# A nanobody against a Brevundimonas RelE/ParE family toxin

The starting design was a 124-residue nanobody (VHH) with no well-defined resting place on its target, a RelE/ParE family toxin from a type II toxin-antitoxin system of Brevundimonas. All structures and binding effects described here were predicted by computation, not measured.

Target sequence: MNIEFAQRALQDMRAQTDFIAGDKPGAALMVASRIESSIRNLSEFPNLGRAGSRAGTRELRVPKTPFIVVYRIAKSKVVILRIRHAAQNWR

Starting nanobody: QVKLEESGGGSVQTGGSLRLTCAASGRTPDFFAMGWFRQAPGKEREFVSGIFWSNGSAGYADSVKGRFTISRDNAKNTVDLQMNSLKPEDTAIYYCAAIILDKRSSTRRFYIYWGQGTQVTVSS

Residues are numbered sequentially along each chain, not by an antibody scheme. Each mutant was made from, and compared with, the best design so far, called the parent.

## The CDR3 loop, with positions in CDR1 and CDR2

F110D/I112K came out behind in the prediction. It replaced two hydrophobic CDR3 side chains with charged ones, which are more costly to bury. Neither parent nor mutant could be placed reliably on the toxin, however, so no particular contact accounted for the result.

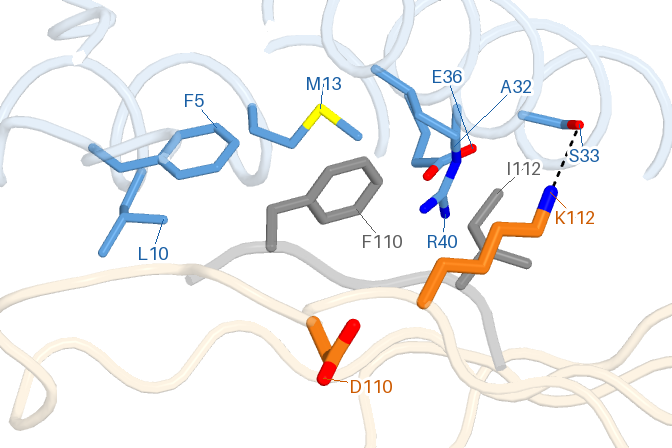
F110D/I112K near target Phe5, Met13, Glu36 and Arg40, with old side chains in gray, new ones in orange and target residues in blue. The close-ups each come from a single predicted structure, whose polar contacts are dashed; the text goes by what most predictions agree on, which may be fewer bonds.

R108H/F110V, also in CDR3, was predicted to be damaging. A long cation became a shorter, mostly neutral histidine, and an aromatic ring became a small branched group. Both lost reach, but the binding arrangement remained too uncertain to show whether that mattered.

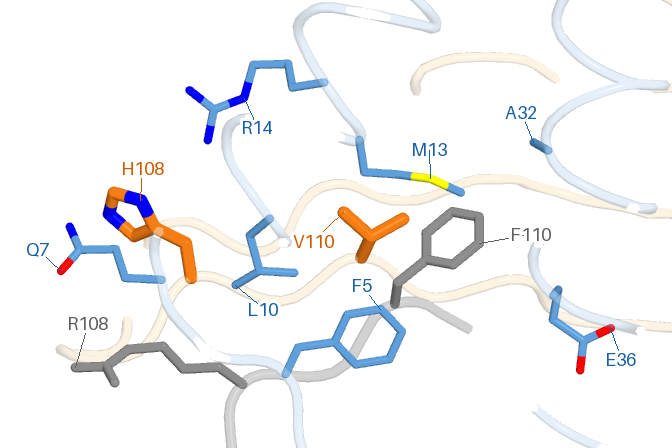
R108H/F110V with target Phe5, Gln7, Leu10 and Met13.

D30N/G50P also fell behind the parent in the prediction. It removed a negative charge from CDR1 and put proline in place of a CDR2 glycine. Proline restricts the backbone and may have strained the fold, though there were no dependable contacts to examine.

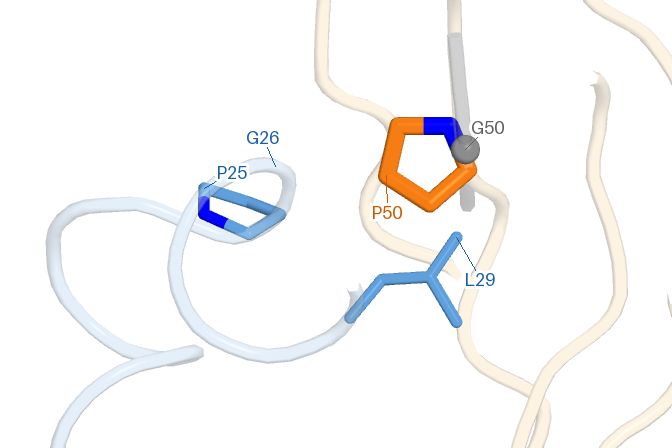
G50P beside target Pro25, Gly26 and Leu29.

The CDR3 pair I99R/T107G was predicted to be damaging. Arginine introduced charge at a hydrophobic position, while glycine allowed more backbone freedom. The nanobody still found no settled orientation, leaving the cause open.

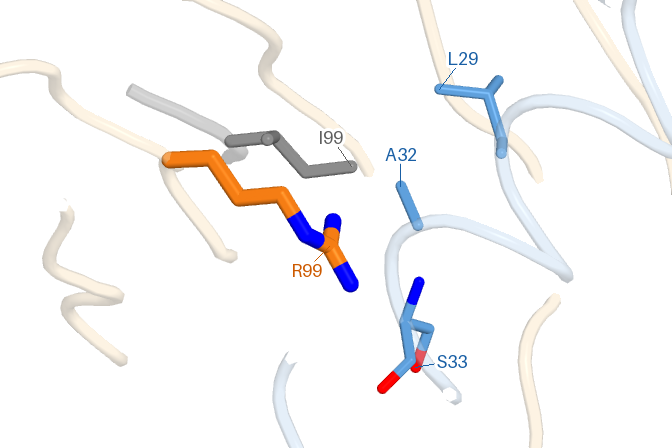
I99R with target Leu29, Ala32 and Ser33.

With F110Y/I112G, the design came out behind in the prediction. One CDR3 residue kept its ring and gained a hydroxyl, and the other lost its side chain entirely. No trustworthy interface emerged to help distinguish their effects.

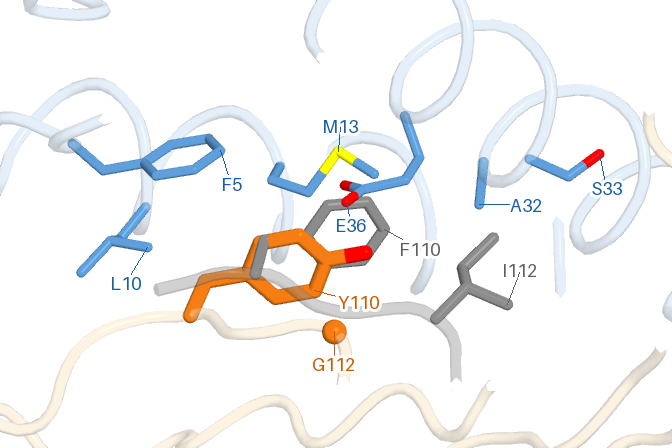
F110Y/I112G near target Phe5, Met13, Ser33 and Glu36.

D30Q/R108Y was predicted to be damaging as well. It exchanged an acid in CDR1 and a base in CDR3 for neutral residues that can still form hydrogen bonds. Their partners on the toxin, if any, could not be identified.

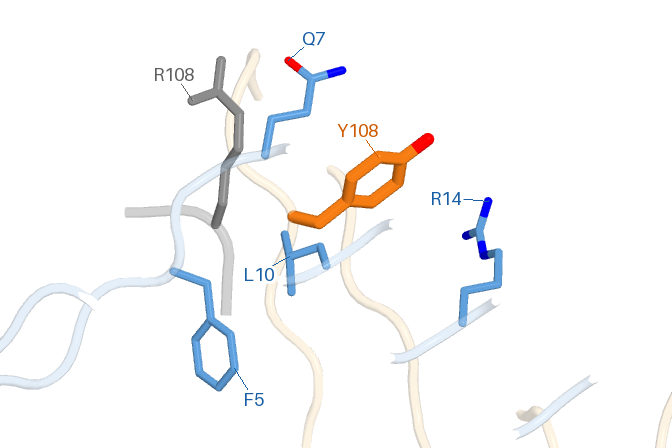
R108Y alongside target Phe5, Gln7, Leu10 and Arg14.

The prediction put G50V/R109Y behind the parent, which was still the starting design. Valine added branched bulk in CDR2, and tyrosine replaced a positive charge in CDR3. Once more, the complex was too poorly defined to offer an explanation.

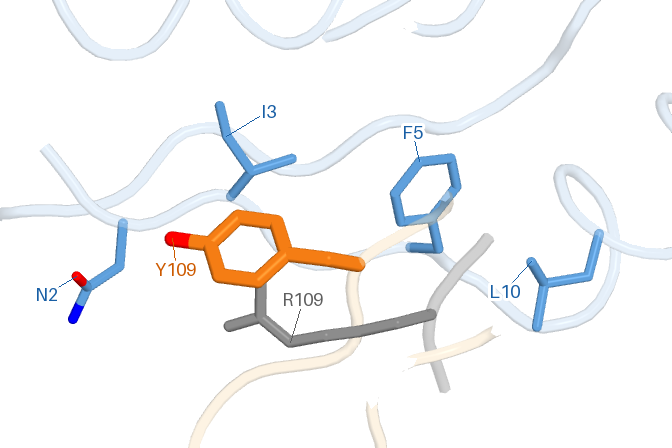
R109Y with target Asn2, Ile3, Phe5 and Leu10.

## CDR2 and CDR3 along the toxin's helices

S57K/A58I, in CDR2, came out ahead in the prediction and became the parent. The nanobody now had a definable position on the toxin. Its Lys57 brushed target Ala21, Gly22 and Pro25, and its Ile58 just reached target Pro25. Longer side chains may have helped the loop settle against these small residues, but such light contacts hardly explained the gain, and neither mutation was tested alone.

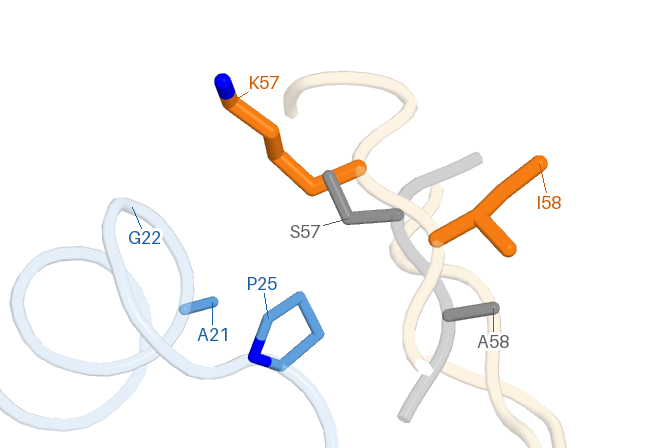
S57K/A58I beside target Ala21, Gly22 and Pro25.

F52Y/R108W was predicted to be damaging. In the parent, Phe52 of CDR2 lay against a nonpolar patch formed by target Ala21, Pro25, Ala28 and Leu29. Arg108 of CDR3 hydrogen-bonded to target Gln7 and rested against Gln7 and Leu10. The mutant lost its defined placement. A hydroxyl may have suited the nonpolar patch poorly, or rigid tryptophan may have failed to reproduce arginine's flexible reach.

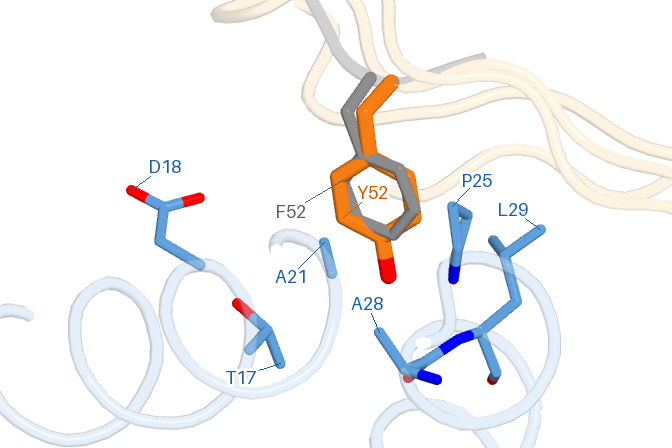
F52Y among target Ala21, Pro25, Ala28 and Leu29.

G50I/I58M, both in CDR2, came out behind in the prediction. The parent's Gly50 and Ile58 had only grazed target Leu29 and Pro25, respectively, yet the mutant could no longer be positioned with confidence. A glycine with little contact can still matter by leaving room for its neighbors, which is one possible reading here.

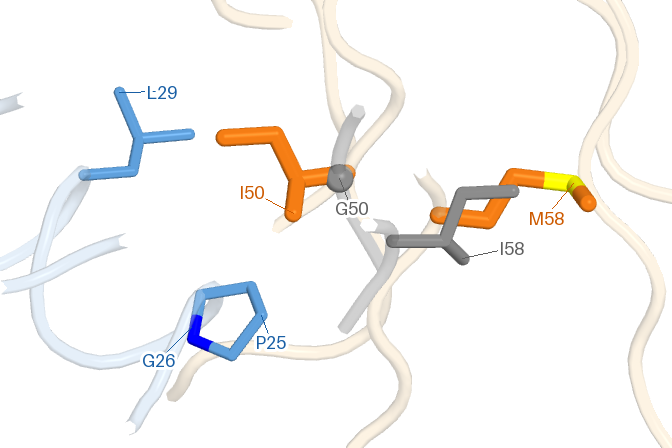
G50I/I58M with target Pro25, Gly26 and Leu29.

G50N/R109K was likewise predicted to be damaging. Binder Gly50 had sat near target Leu29, and Arg109 of CDR3 had made glancing contact with target Phe5 and Leu10. Although lysine preserved the charge, the binding arrangement became uncertain. Proline, valine, isoleucine and asparagine at position 50 had now all accompanied setbacks. This suggested limited room, although each had come with a second mutation.

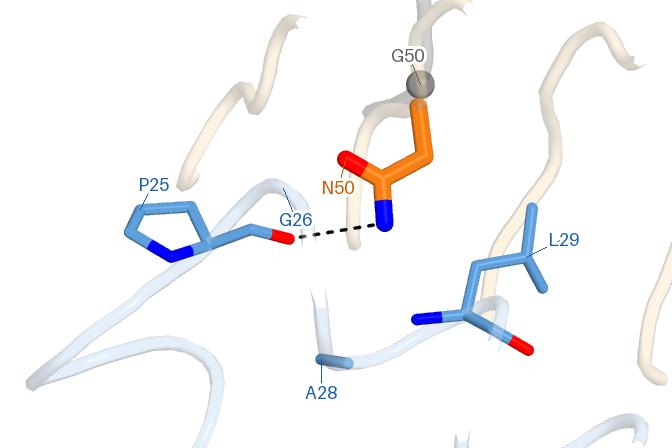
G50N near target Pro25, Gly26, Ala28 and Leu29.

The CDR3 mutant I99T/R108S trailed the parent in the prediction. Binder Ile99 had leaned on target Leu29, while Arg108 had engaged target Gln7 and Leu10. With threonine and serine in their places, no reliable orientation remained. These short polar residues plausibly offered too little hydrocarbon surface to the leucines, or too little reach toward the glutamine.

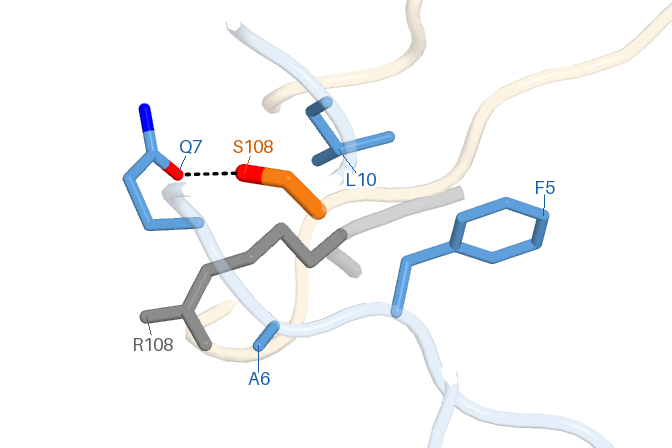
R108S with target Phe5, Ala6, Gln7 and Leu10.

## The loops facing target Gln7 to Gly22 and Glu36

N55W/Y111K came out far ahead in the prediction and was carried forward. In CDR2, Asn55 had only skimmed target Asp18 and Ala21, whereas the broad ring of Trp55 lay against both. In CDR3, Tyr111 had made no persistent contact, and Lys111 lightly touched target Glu36, where a positive charge could be favorable.

The interface also shifted elsewhere. Framework Phe37 met target Ser33, and binder Lys103 gained contact with target Leu10 and a hydrogen bond from its own backbone to target Gln7. Binder Phe32 and Ile99 lost their close fit against target Asp18 and Leu29, respectively. The large gain may have reflected this wider adjustment and could not be assigned to either mutation alone.

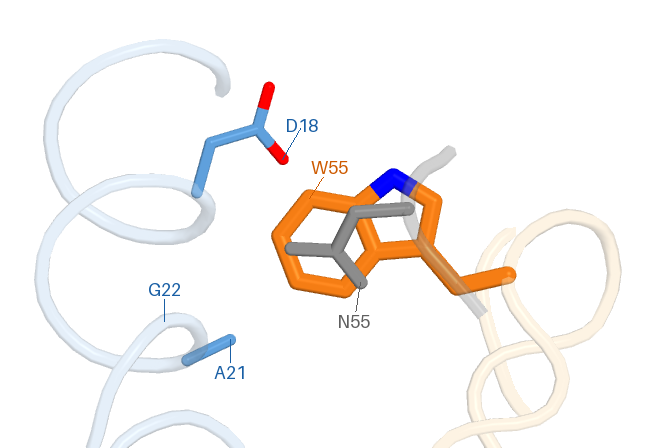
N55W beside target Asp18, Ala21 and Gly22.

F32Y/K103L was predicted to be advantageous and became the new parent. In CDR1, Tyr32 kept phenylalanine's contacts with target Arg14 and Thr17 and added hydrogen bonds to Thr17 and Asp18, so its hydroxyl had polar partners. In CDR3, Leu103 retained lysine's backbone hydrogen bond to target Gln7 and its contacts with Leu10, Gln11 and Arg14. Leucine may have covered this surface without the cost of a positive charge near target Arg14. Either change could have contributed, and the gain came despite binder Phe52 losing contact with target Thr17.

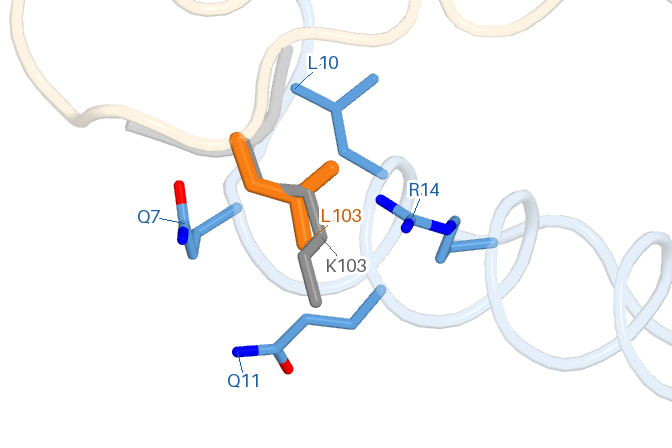
K103L with target Gln7, Leu10, Gln11 and Arg14.

## The surface between the helices and its surroundings

D102V/F110I, in CDR3, came out far behind in the prediction. Position 102 made only marginal contact with target Leu10 before and after. Binder Phe110, however, had nestled among target Phe5, Met13, Ala32, Ile35, Glu36 and Ile39. Ile110 picked up Leu10 but no longer reached Ala32, Ile35 or Ile39, suggesting that it underfilled this largely hydrophobic pocket.

The backbone hydrogen bonds from binder Leu103 to target Gln7 and from binder Ile112 to target Glu36 also disappeared, as did Leu103's contact with target Gln11. New contacts from binder Tyr32, Phe37 and Lys57 did not compensate. Loss of the ring was a plausible cause, though an effect of Val102 on loop shape could not be excluded.

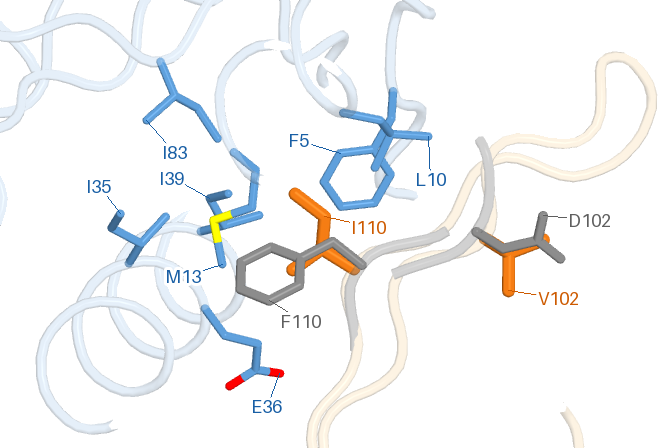
D102V/F110I with target Phe5, Leu10, Met13, Ile35, Glu36 and Ile39.

The CDR2 pair W55N/K57Q was predicted to be tolerated, with essentially no change, and the parent was kept. Returning to Asn55 removed tryptophan's contacts with target Asp18, Ala21 and Gly22. Binder Gln57 hydrogen-bonded to the backbone of target Ala21, where Lys57 had used that of Gly22. Tryptophan thus appeared dispensable in this setting, a reason for caution in crediting it with the earlier large gain, although glutamine may have offset its loss.

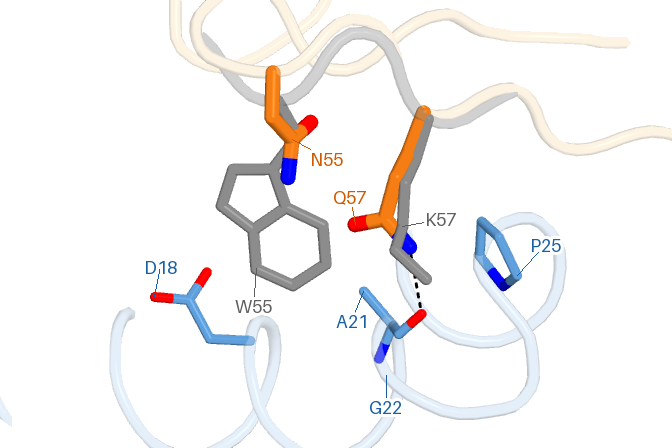
W55N/K57Q near target Asp18, Ala21, Gly22 and Pro25.

I99L/L103V, in CDR3, was predicted to be damaging. Leu99 remained peripheral, brushing target Ala32 as well as Leu29. Val103 kept the backbone bond to target Gln7 and the contacts with Leu10 and Arg14, but lost Gln11. Binder Ile112 lost its backbone bond to target Glu36, while binder Tyr32 gained a bond to the backbone of target Asp18. Since both substitutions stayed hydrophobic, side-chain length and branching probably mattered.

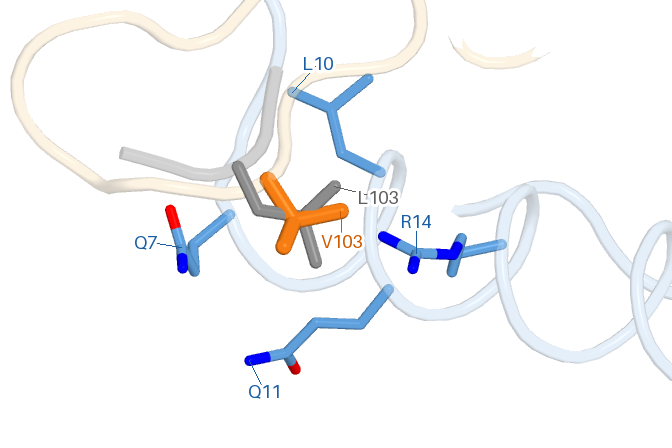
L103V alongside target Gln7, Leu10, Gln11 and Arg14.

S105L/R109D, also in CDR3, came out about level in the prediction and was not carried forward. Ser105 had lacked a lasting partner, whereas Leu105 rested on target Gln7. Asp109 traded arginine's faint contacts with target Phe5 and Leu10 for a salt bridge to target Arg40. That arginine also gained a hydrogen bond with the backbone of binder Phe110 and contact with binder Lys111. The added contacts did not explain the flat result; the cost of removing water from charged groups may have canceled their benefit.

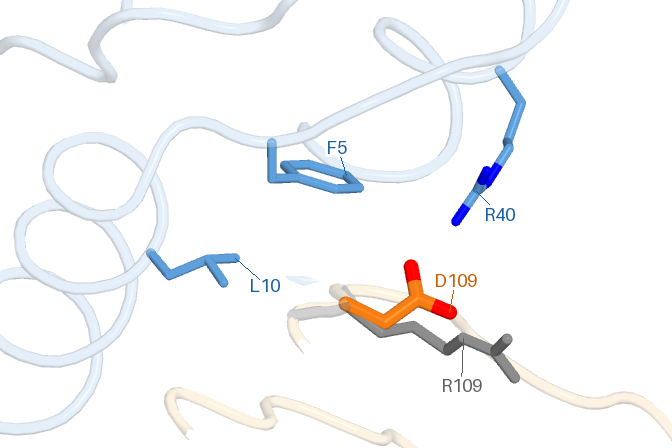
R109D with target Phe5, Leu10 and Arg40.

## The whole interface

The best design combined S57K/A58I, N55W/Y111K and F32Y/K103L. It came out far ahead of the start in the prediction and had a confidently modeled interface, mainly on the toxin's helices.

Final nanobody: QVKLEESGGGSVQTGGSLRLTCAASGRTPDFYAMGWFRQAPGKEREFVSGIFWSWGKIGYADSVKGRFTISRDNAKNTVDLQMNSLKPEDTAIYYCAAIILDLRSSTRRFKIYWGQGTQVTVSS

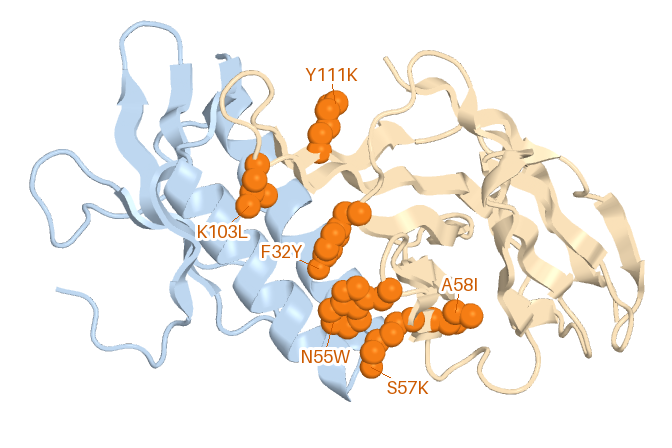
The final complex, with the target in pale blue, the binder in pale orange and side chains that differ from the start as orange spheres.

The predictions favored a binder that covered the toxin's nonpolar surfaces and supplied hydrogen bonds around them. In CDR3, this meant an aromatic Phe110 in the pocket lined by target Phe5, Met13, Ile35 and Ile39, with Leu101 against target Met13 and Arg14. Leu103 and Ile112 provided aliphatic side chains along with backbone bonds to target Gln7 and Glu36. The long Arg108 lay along target Gln7 and Leu10 and bonded to the backbone of Phe5.

In the other loops, the favored design paired Tyr32's ring and hydroxyl with target Arg14, Thr17 and Asp18, and the nonpolar Phe52 with target Ala21, Pro25 and Leu29. The framework took part too, with Phe47 against target Gly26, Leu29 and Met30, and Phe37 against target Ser33. Binder Ile58 and Lys111 arrived in advantageous pairs, but their individual roles remained unresolved. Positions 55, 57, 105 and 109 allowed some latitude, as paired alternatives there left the prediction about unchanged.

The predictions disfavored mutants that replaced binder Gly50, Ile99, Arg108, Phe110 or Ile112, added a hydroxyl to Phe52, or shortened Leu103. Because all mutations came in pairs, these cautions are inferences about single positions. Overall, the predictions favored preserving the hydrophobic fit and backbone hydrogen bonds of CDR3, and gave no clear reward for extra contacts at its edge.